# Tuning a minibinder along the edge of a dehydrogenase sheet

A tyrosine sits on a helix near the end of an exposed strand in our target, a sequence from a bacterial short-chain alcohol dehydrogenase. A 90-residue minibinder lays its fifth strand along that edge, reaches the tyrosine, and rests its two helices against the target's helices.

Target sequence: MGTYYATRAILPQLIEKNCGDIINILSTNGLNGAATSSAYSASKFGVIGLTESLAQEVRRNNIRVTVLTPSTVATELAIKTNLIAENNEQKYMQLEDIAEFIVSQLKLHPRIYVKTASFLATNPF

Starting binder: EEELEKAVLDVYRPSSKVYKDDDSIRTSMGPFKKGGKLYFFQIFRSKDGKRTIVIIVEIELDESDDEDDILEDLYELGYDIYDLLKDLFQ

The predicted pose of the binder on its target:
């Protein structure tokens, strides 16, 4: 729940400005998004639910609150833990891809925003 | 002026470090460890003060995780975001 408490703590300053973006990224094993325990899966949905409720409270203040759940990213940790086959890392999501999506959603016209998004490699096979 | 950084620190002190310079639109804060999770913050502000973007990363740690590798990835992600945003923010 630390993400929710942090989001709640920073909102008053964004509300004062009547604008702002908060982007929450939820992941495991670094940025790998690997399947995890049922407890973490339940915790993740809890964070999403609480964050969406908080987002509804501040939409009238022109604040956009997003939750992202990336899947496997081609990192050294992902290779070491056999989440990604060695020499196939180019088929998986890269850190640059996450950055590009974040910036792209920030460029959306202020009348819309991304509420939640999950990412997958198109063809990691 | 730096109320965002203070709000984050009040939640997560004492495991935090704030880095900021005069020419940067970015402040990185963390890592913070709490409840088996790692938290990392990046705050981007336009120089005209009209845009504030807060990125919060939450990572569930397990016993085999190398925190140094995770931090390298988080700083790289932050740099990639900064690089794409800097022309937009002036």
């Amino acid at each position: 729940m630390g993400t929710y408490y942090a989001t709640r703590a920073i909102l008053p300053q964004l509300i004062e400005k009547n604008c702002g973006d908060i982007i929450n990224i939820l992941s495991t094993n670094g940025l790998n998004g690997a399947a995890t325990s049922s407890a973490y899966s339940a915790s993740k949905f809890g964070v999403i639910g609480l964050t969406e409720s908080l987002a509804q409270e501040v939409r009238r203040n022109n604040i956009r609150v997003t939750v992202l759940t990336p899947s496997t990213v081609a990192t050294e940790l992902a290779i070491k833990t056999n989440l990604i086959a060695e020499n196939n890392e180019q088929k998986y999501m890269q850190l640059e891809d996450i950055a590009e999506f974040i910036v792209s959603q920030l460029k959306l016209h202020p009348r819309i925003y991304v509420k939640t998004a999950s990412f997958l490699a198109t063809n990691p096979f | 002026e730096e109320e965002l950084e203070k709000a984050v620190l009040d939640v997560y002190r004492p495991s935090s470090k704030v880095y900021k310079d005069d020419d940067s639109i970015r402040t990185s804060m963390g890592p913070f460890k709490k409840g088996g999770k790692l938290y990392f913050f990046q705050i981007f502000r336009s120089k005209d003060g009209k845009r504030t973007i807060v990125i919060i990363v939450e990572i569930e740690l397990d016993e085999s995780d190398d925190e140094d590798d995770i931090l390298e990835d988080l700083y790289e992600l932050g740099y990639d975001i900064y690089d794409l945003l800097k022309d937009l923010f002036q």

All structures and binding outcomes here are computed, and none has been measured. Each trial changes the reference, meaning the best binder so far.

## Trial 1: I56L/D69L

Problem: Binder I56 pairs backbones with target I23 and I25, and binder D69 forms a salt bridge with target K80. Is I56L/D69L predicted to bind more strongly, more weakly or about the same?

Solution: About the same, so the starting design stays. L56 keeps the pairing and meets target A6, T7, I10 and N24, while L69 touches target E76 and L77. Added packing may offset the lost salt bridge.

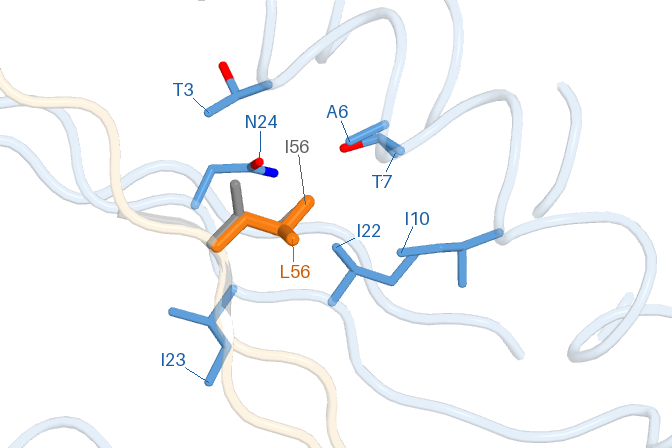
I56L, with the old side chain gray, the new one orange, and target residues including A6, T7 and I10 blue. Throughout, dashed lines are the polar contacts of just the one model drawn; a bond that most other predictions lack is treated as absent in the text.

## Trial 2: E58V/D65K/D69F

Problem: Binder E58, on the pairing strand, hydrogen-bonds to target T3. Loop residue D65 touches target N29, and D69 pairs with target K80. Is E58V/D65K/D69F likely to hurt?

Solution: Yes, the prediction worsens. V58 keeps its backbone bonds, K65 has no steady partner, and F69 lies against target E76 and K80. Losing both a hydrogen bond and a salt bridge may be the cost.

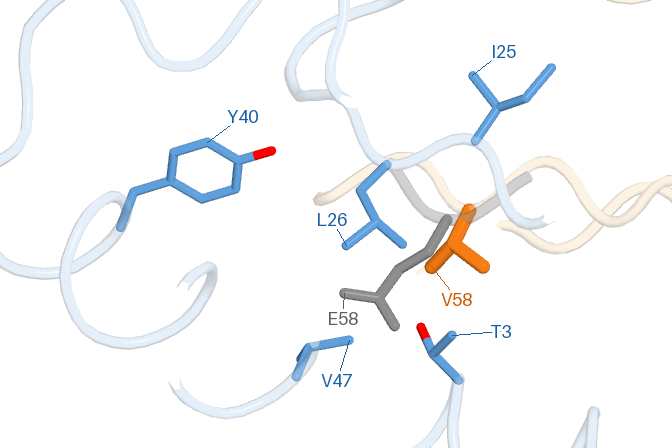
E58V beside target T3, L26 and Y40.

## Trial 3: I56V/E76F/L84F

Problem: Binder I56 pairs with the target strand. On the binder's second helix, E76 touches target L95, and L84 covers target A99, E100 and V103. Will I56V/E76F/L84F engage the target more strongly?

Solution: No, predicted binding weakens. V56 stays paired and F84 keeps the same neighbors, but F76 only grazes target L95. The rings may fit poorly, though no change is isolated.

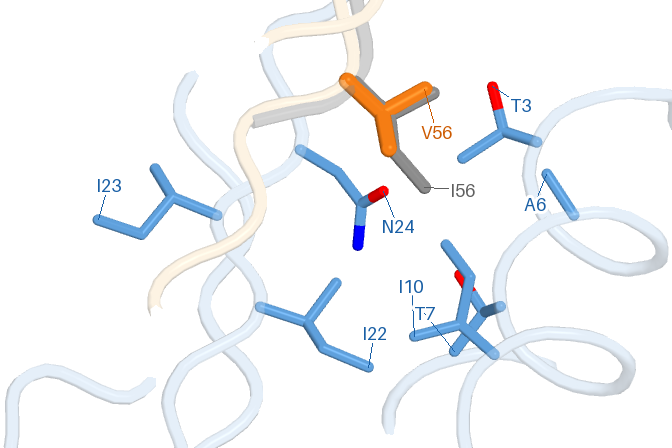
I56V near target I10, I23 and N24.

## Trial 4: A7T/D65T/L74F

Problem: Binder A7, on the first helix, touches target A9. Binder D65 and L74 meet target loop residues N29 and L31. Is A7T/D65T/L74F tolerated?

Solution: Yes, with predicted affinity about unchanged, so the reference stays. T7 hydrogen-bonds to target Q13, T65 brushes target L77, and F74 loses steady contact. Gains and losses may cancel.

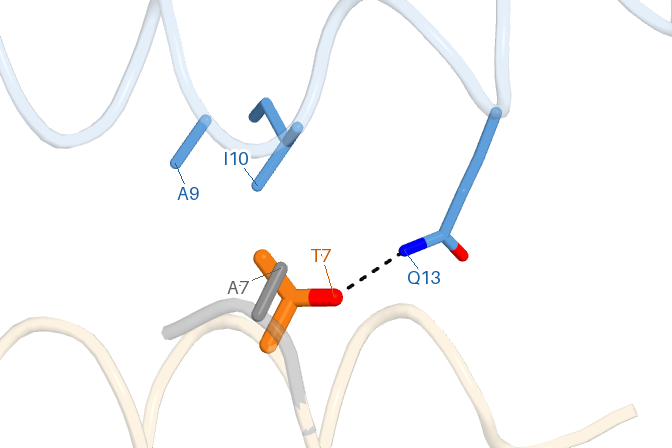
A7T with target A9, I10 and Q13.

## Trial 5: L4I/E60P

Problem: Binder L4, on the first helix, touches target I10 and Q13. At the strand's end, E60 pairs with target S27 and N29 and touches T28 and Y40. Does L4I/E60P make a worse binder?

Solution: No, it is predicted to bind better and becomes the reference. I4 keeps both neighbors. P60 rests on target S27 and Y40, with a backbone hydrogen bond to target N32. Proline restricts the backbone and may suit the point where pairing ends, though I4 could also contribute.

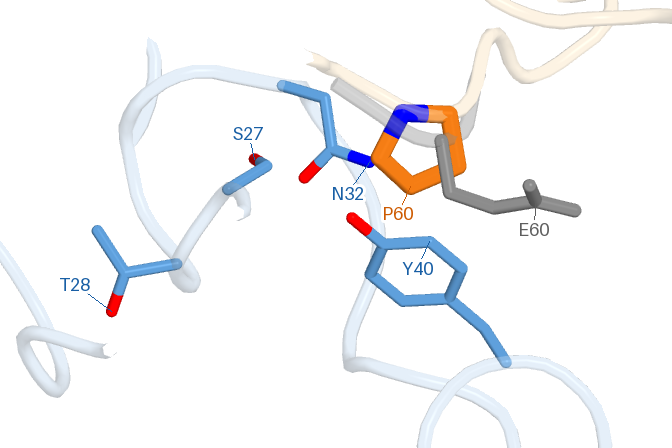
E60P among target S27, T28, N32 and Y40.

## Trial 6: I55V/L84R

Problem: Binder I55, mid-strand, touches target I25, and L84 covers target A99, E100 and V103. Where does I55V/L84R belong: stronger, weaker or unchanged?

Solution: Essentially unchanged in the prediction, and it is not kept. Both positions retain their partners. Arginine's long carbon stem probably stands in for leucine.

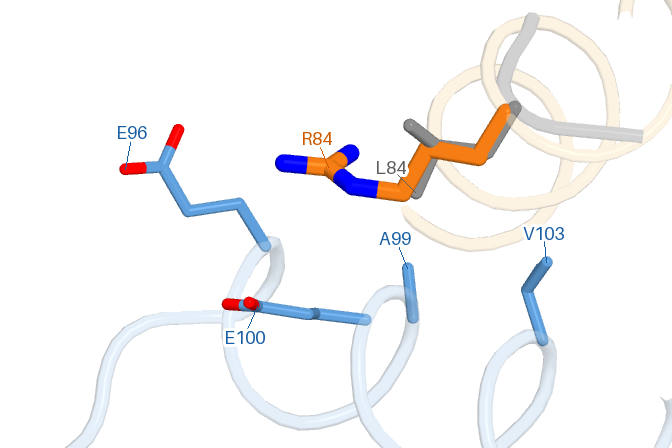
L84R facing target A99, E100 and V103.

## Trial 7: K37Q/V54I/D80S

Problem: On the binder's sheet, K37 touches target Y40 and V54 touches target I10. On its second helix, D80 sits near the similarly charged target E96. Would K37Q/V54I/D80S harm the interaction?

Solution: No, predicted binding holds level, and the reference stays. Q37 still meets target Y40, I54 adds target L14 and I22, and S80 makes little contact. Easing the repulsion brings no evident gain in this combination.

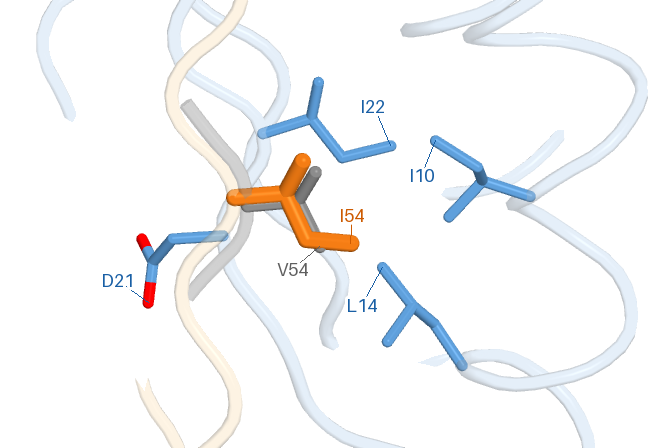
V54I beside target I10, L14 and I22.

## Trial 8: F41N/E58Q/I81M

Problem: Binder F41, on the fourth strand, touches target A6. E58 now hydrogen-bonds to target Y40, and I81, on the second helix, meets target A99. Will F41N/E58Q/I81M tighten the grip?

Solution: No, modeled binding is far weaker. M81 adds target I102, but N41 loses contact and Q58 gives up the bonds to target Y40 and S27. These losses on the sheet plausibly dominate.

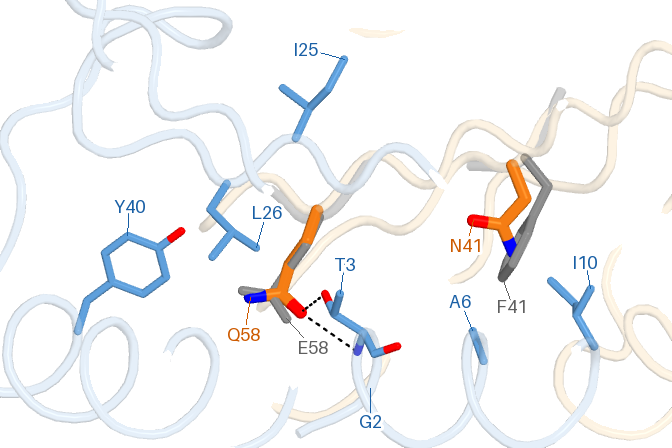
E58Q and F41N with target T3, A6 and Y40.

## Trial 9: E1Q/K37P/L85T

Problem: Binder E1 has no steady partner, K37 touches target Y40, and L85, on the second helix, touches target V103. Does affinity survive E1Q/K37P/L85T?

Solution: No, predicted affinity falls sharply. Q1 stays free, P37 loses the tyrosine, and T85 still meets target V103. Proline may distort the fourth strand, and threonine may suit the helix poorly.

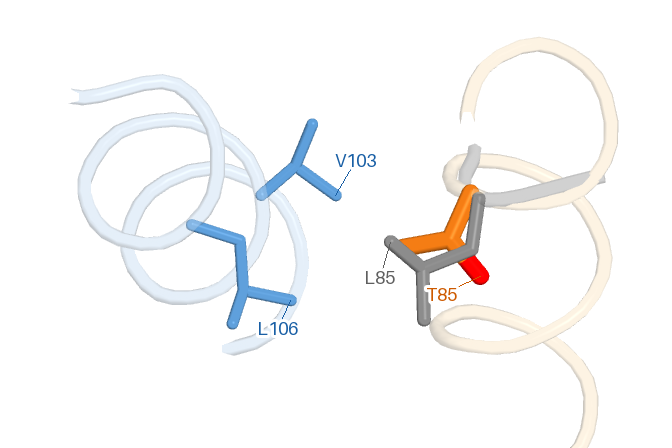
L85T near target V103 and L106.

## Trial 10: E3R/E58R

Problem: Binder E3, on the first helix, touches target Q13, while E58 lies against target T3, L26 and Y40. Is E3R/E58R worse than the reference?

Solution: Yes, it is predicted to bind worse, although R3 gains a salt bridge to target E16. R58 bonds to target S43 and leaves T3 and Y40, suggesting that arginine fits poorly in glutamate's niche.

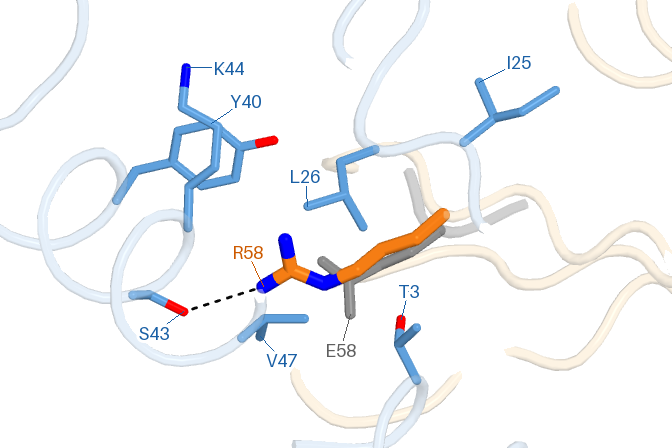
E58R among target T3, L26, Y40 and S43.

## Trial 11: I53K/E58R/I81V

Problem: Binder I53, early in the pairing strand, touches target D21 and L106. E58 bonds to target Y40, and I81 meets target A99. Is I53K/E58R/I81V stronger, weaker or no different?

Solution: Far weaker by prediction, with no reliable placement on the target. E58R still allows a bound model in trial 10, so I53K or I81V probably adds damage.

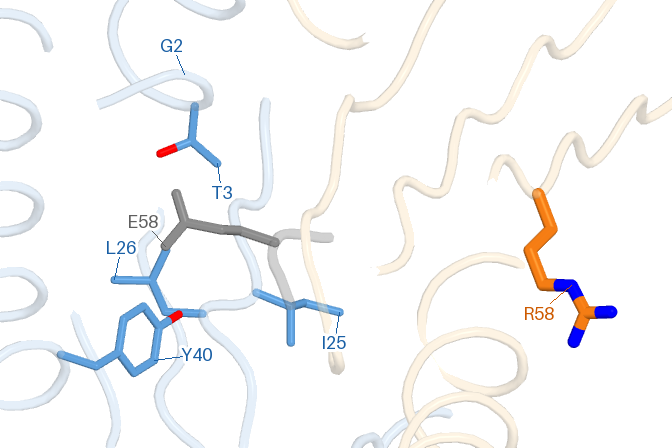
E58R laid onto the reference pose, with target T3, L26 and Y40.

## Trial 12: E1R/Y39Q/V54Y

Problem: Binder E1 is free, and V54 touches target I10. On the fourth strand, Y39 bonds to the backbone of target G2 and touches T3. Is E1R/Y39Q/V54Y likely to do harm?

Solution: Yes, the predicted loss is large. R1 stays free, Q39 only touches target G2, and Y54 meets target I10 and I22. Removing one tyrosine's anchor or crowding another into the interface could explain it.

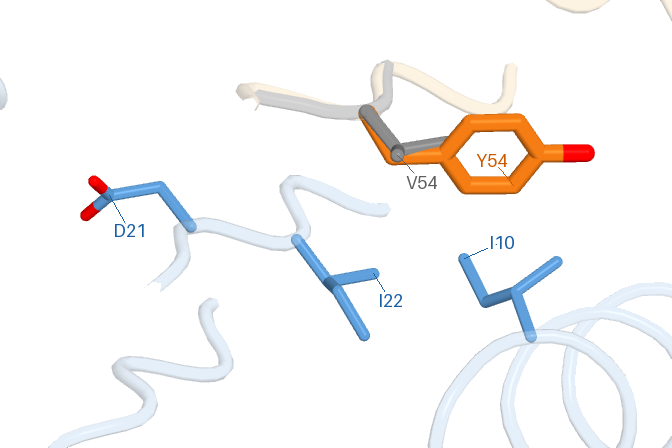
V54Y beside target I10, D21 and I22.

## Trial 13: Y39R/I81Y

Problem: Binder Y39 covers target G2 and T3, and I81 touches target A99. Can Y39R/I81Y hold the target more firmly?

Solution: No, less firmly in the model. R39 moves its hydrogen bond from target G2 to T3, and Y81 adds target I102. Binder L77 loses target A99, so the added bulk may disturb helix packing.

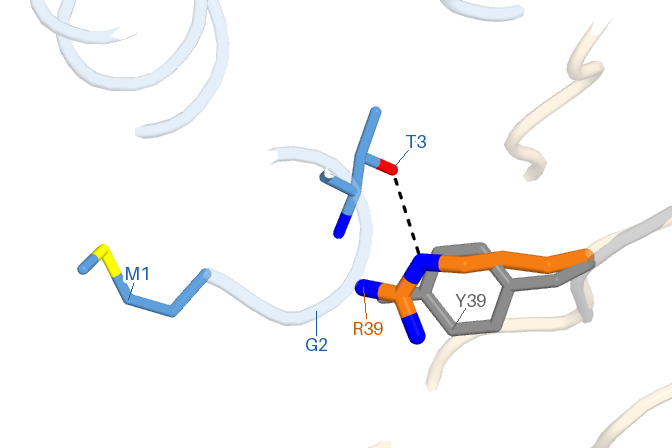
Y39R with target M1, G2 and T3.

## Trial 14: E58A/L77H

Problem: Binder E58 bonds to target Y40, and binder L77, on the second helix, nestles against target I98 and A99. Can the binder take E58A/L77H without losing affinity?

Solution: No, the predicted loss is severe, and no dependable complex emerges. Alanine cannot make glutamate's side-chain bond, and histidine brings polarity to an oily patch. Either could matter.

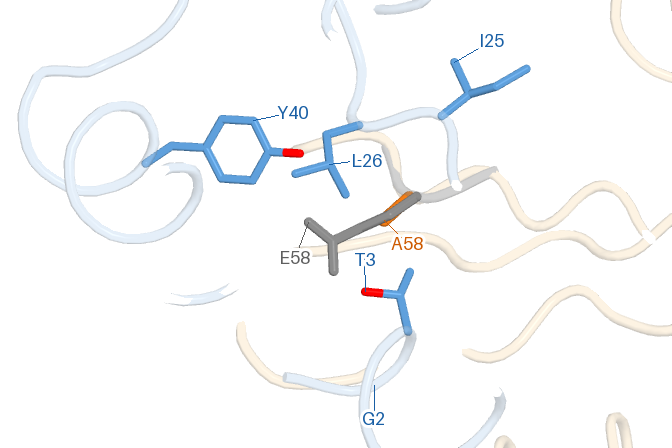
E58A laid onto the reference pose, near target T3, L26 and Y40.

## Trial 15: I55V/D80S

Problem: Binder I55 touches target I25, and D80 faces target E96. Does I55V/D80S bind worse than the reference?

Solution: No, predicted binding is similar, and the reference stays. V55 keeps its partner, while S80 skims target E96 and A99. As in trials 6 and 7, these smaller side chains appear acceptable.

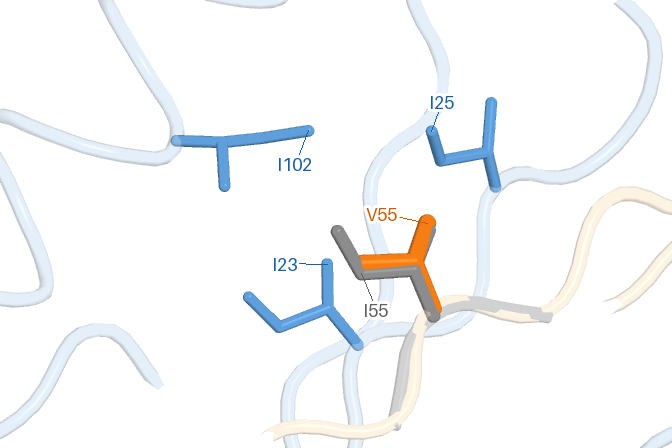
I55V near target I23, I25 and I102.

## Trial 16: E1W/I53K

Problem: Binder E1 has no lasting contact, while I53 lies against target D21 and L106. Should E1W/I53K count as stronger, weaker or unchanged?

Solution: Much weaker in the prediction, with no trustworthy binding arrangement. Both designs carrying I53K end this way, which suggests that lysine cannot replace the hydrophobic packing, even with target D21 nearby.

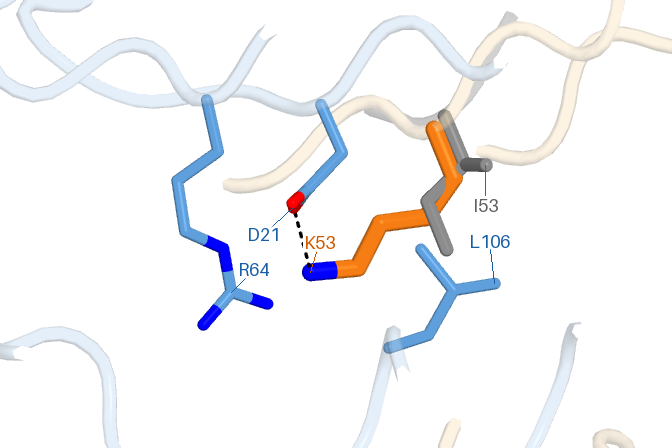
I53K with target D21, R64 and L106.

## Trial 17: E1K/L77Y

Problem: Binder E1 is free, and binder L77 touches target I98 and A99. Should we expect E1K/L77Y to hurt?

Solution: Yes, modeled binding declines. K1 stays free, while Y77 meets target I25, L95 and I98 but leaves A99. Binder P60 loses its bond to target N32, so the larger ring may shift the interface.

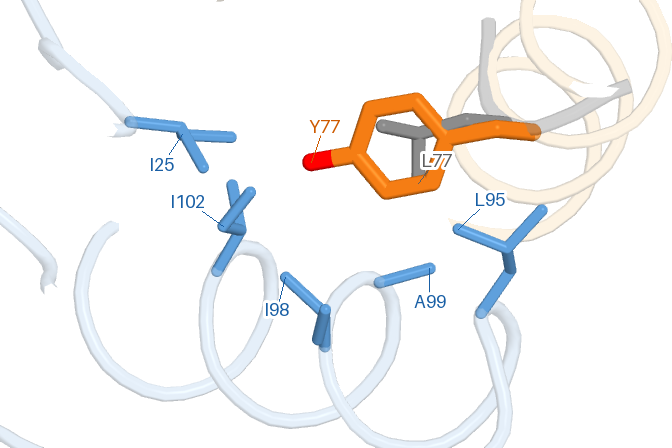
L77Y among target I25, L95, I98 and A99.

## Trial 18: V8Y/I70F

Problem: Binder V8, on the first helix, touches target I10. I70, on the second, grazes target L31, N32 and L77. Will V8Y/I70F strengthen the interaction?

Solution: No, it is predicted to weaken. Y8 bonds to the backbone of target A6, and F70 settles on target L77. However, binder E3 and A7 lose contacts, perhaps because the tyrosine displaces their helix.

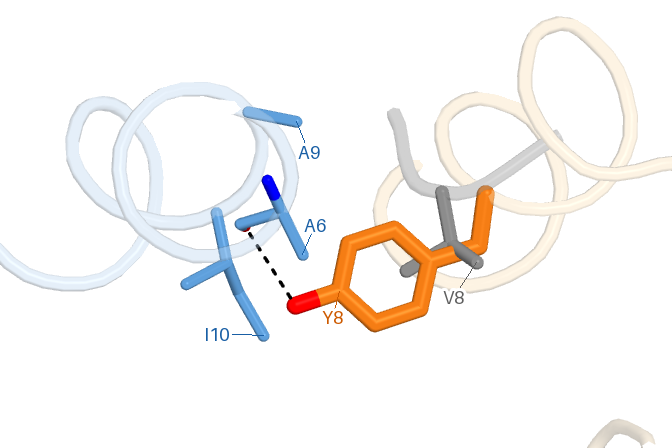
V8Y beside target A6, A9 and I10.

## Trial 19: E76Y/D80L/L85A

Problem: Binder E76 touches target L95, and both it and D80 sit near the negative target E96. Binder L85 meets target V103. Is E76Y/D80L/L85A tolerated?

Solution: Yes, and predicted affinity even improves, making this the reference. Y76 keeps target L95 and hydrogen-bonds to E96, L80 covers target L95, E96 and A99, and A85 still reaches target V103. Binder D87 gains a salt bridge to target K107. Since D80S brings no gain earlier, replacing repulsion with useful contacts probably matters, though no single change can claim the credit.

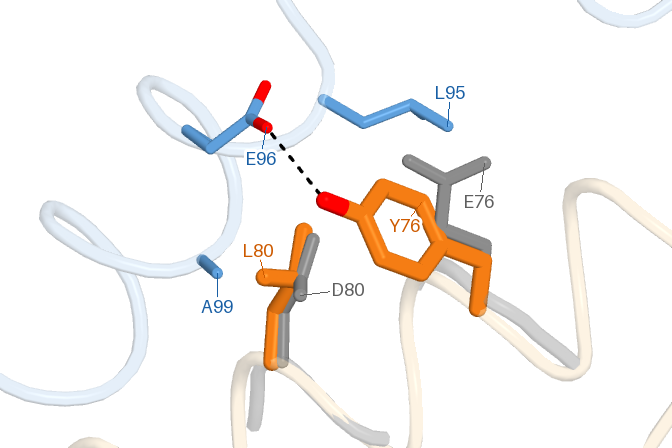
D80L and E76Y facing target L95, E96 and A99.

## What this target wants

The best design overall carries L4I/E60P/E76Y/D80L/L85A.

Final binder: EEEIEKAVLDVYRPSSKVYKDDDSIRTSMGPFKKGGKLYFFQIFRSKDGKRTIVIIVEIPLDESDDEDDILEDLYYLGYLIYDLAKDLFQ

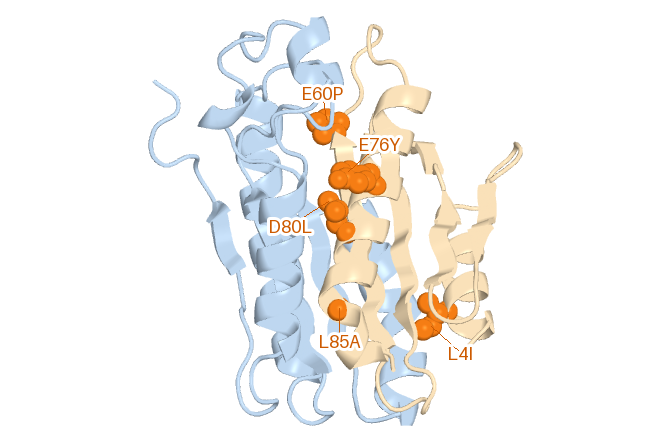
The final complex, with the target pale blue, the binder pale orange, and side chains that differ from the start as orange spheres.

Because changes always come in groups, preferences at single positions are inferences. The predictions favor a binder strand, residues 52 to 58, paired with target D21 through S27. Along it, they favor hydrophobic I53 against target L106, valine or isoleucine at 54 and 55, and glutamate at 58 bonding to target Y40. Proline suits the strand's end at 60, in company with isoleucine at 4. Nearby, the binder's aromatic Y39 and F41 cover target G2, T3 and A6.

On the binder's second helix, they favor aliphatic L77 and I81 against target I98, A99 and I102. Tyrosine at 76 and leucine at 80 are preferred over acids facing target E96, and in that setting alanine suffices at 85.

Designs fare worse in the predictions when they carry lysine at 53, proline at 37, or any tested replacement for Y39, F41 or E58. The same holds for tyrosine at 8, 54, 77 or 81, where extra contacts appear not to repay the extra bulk.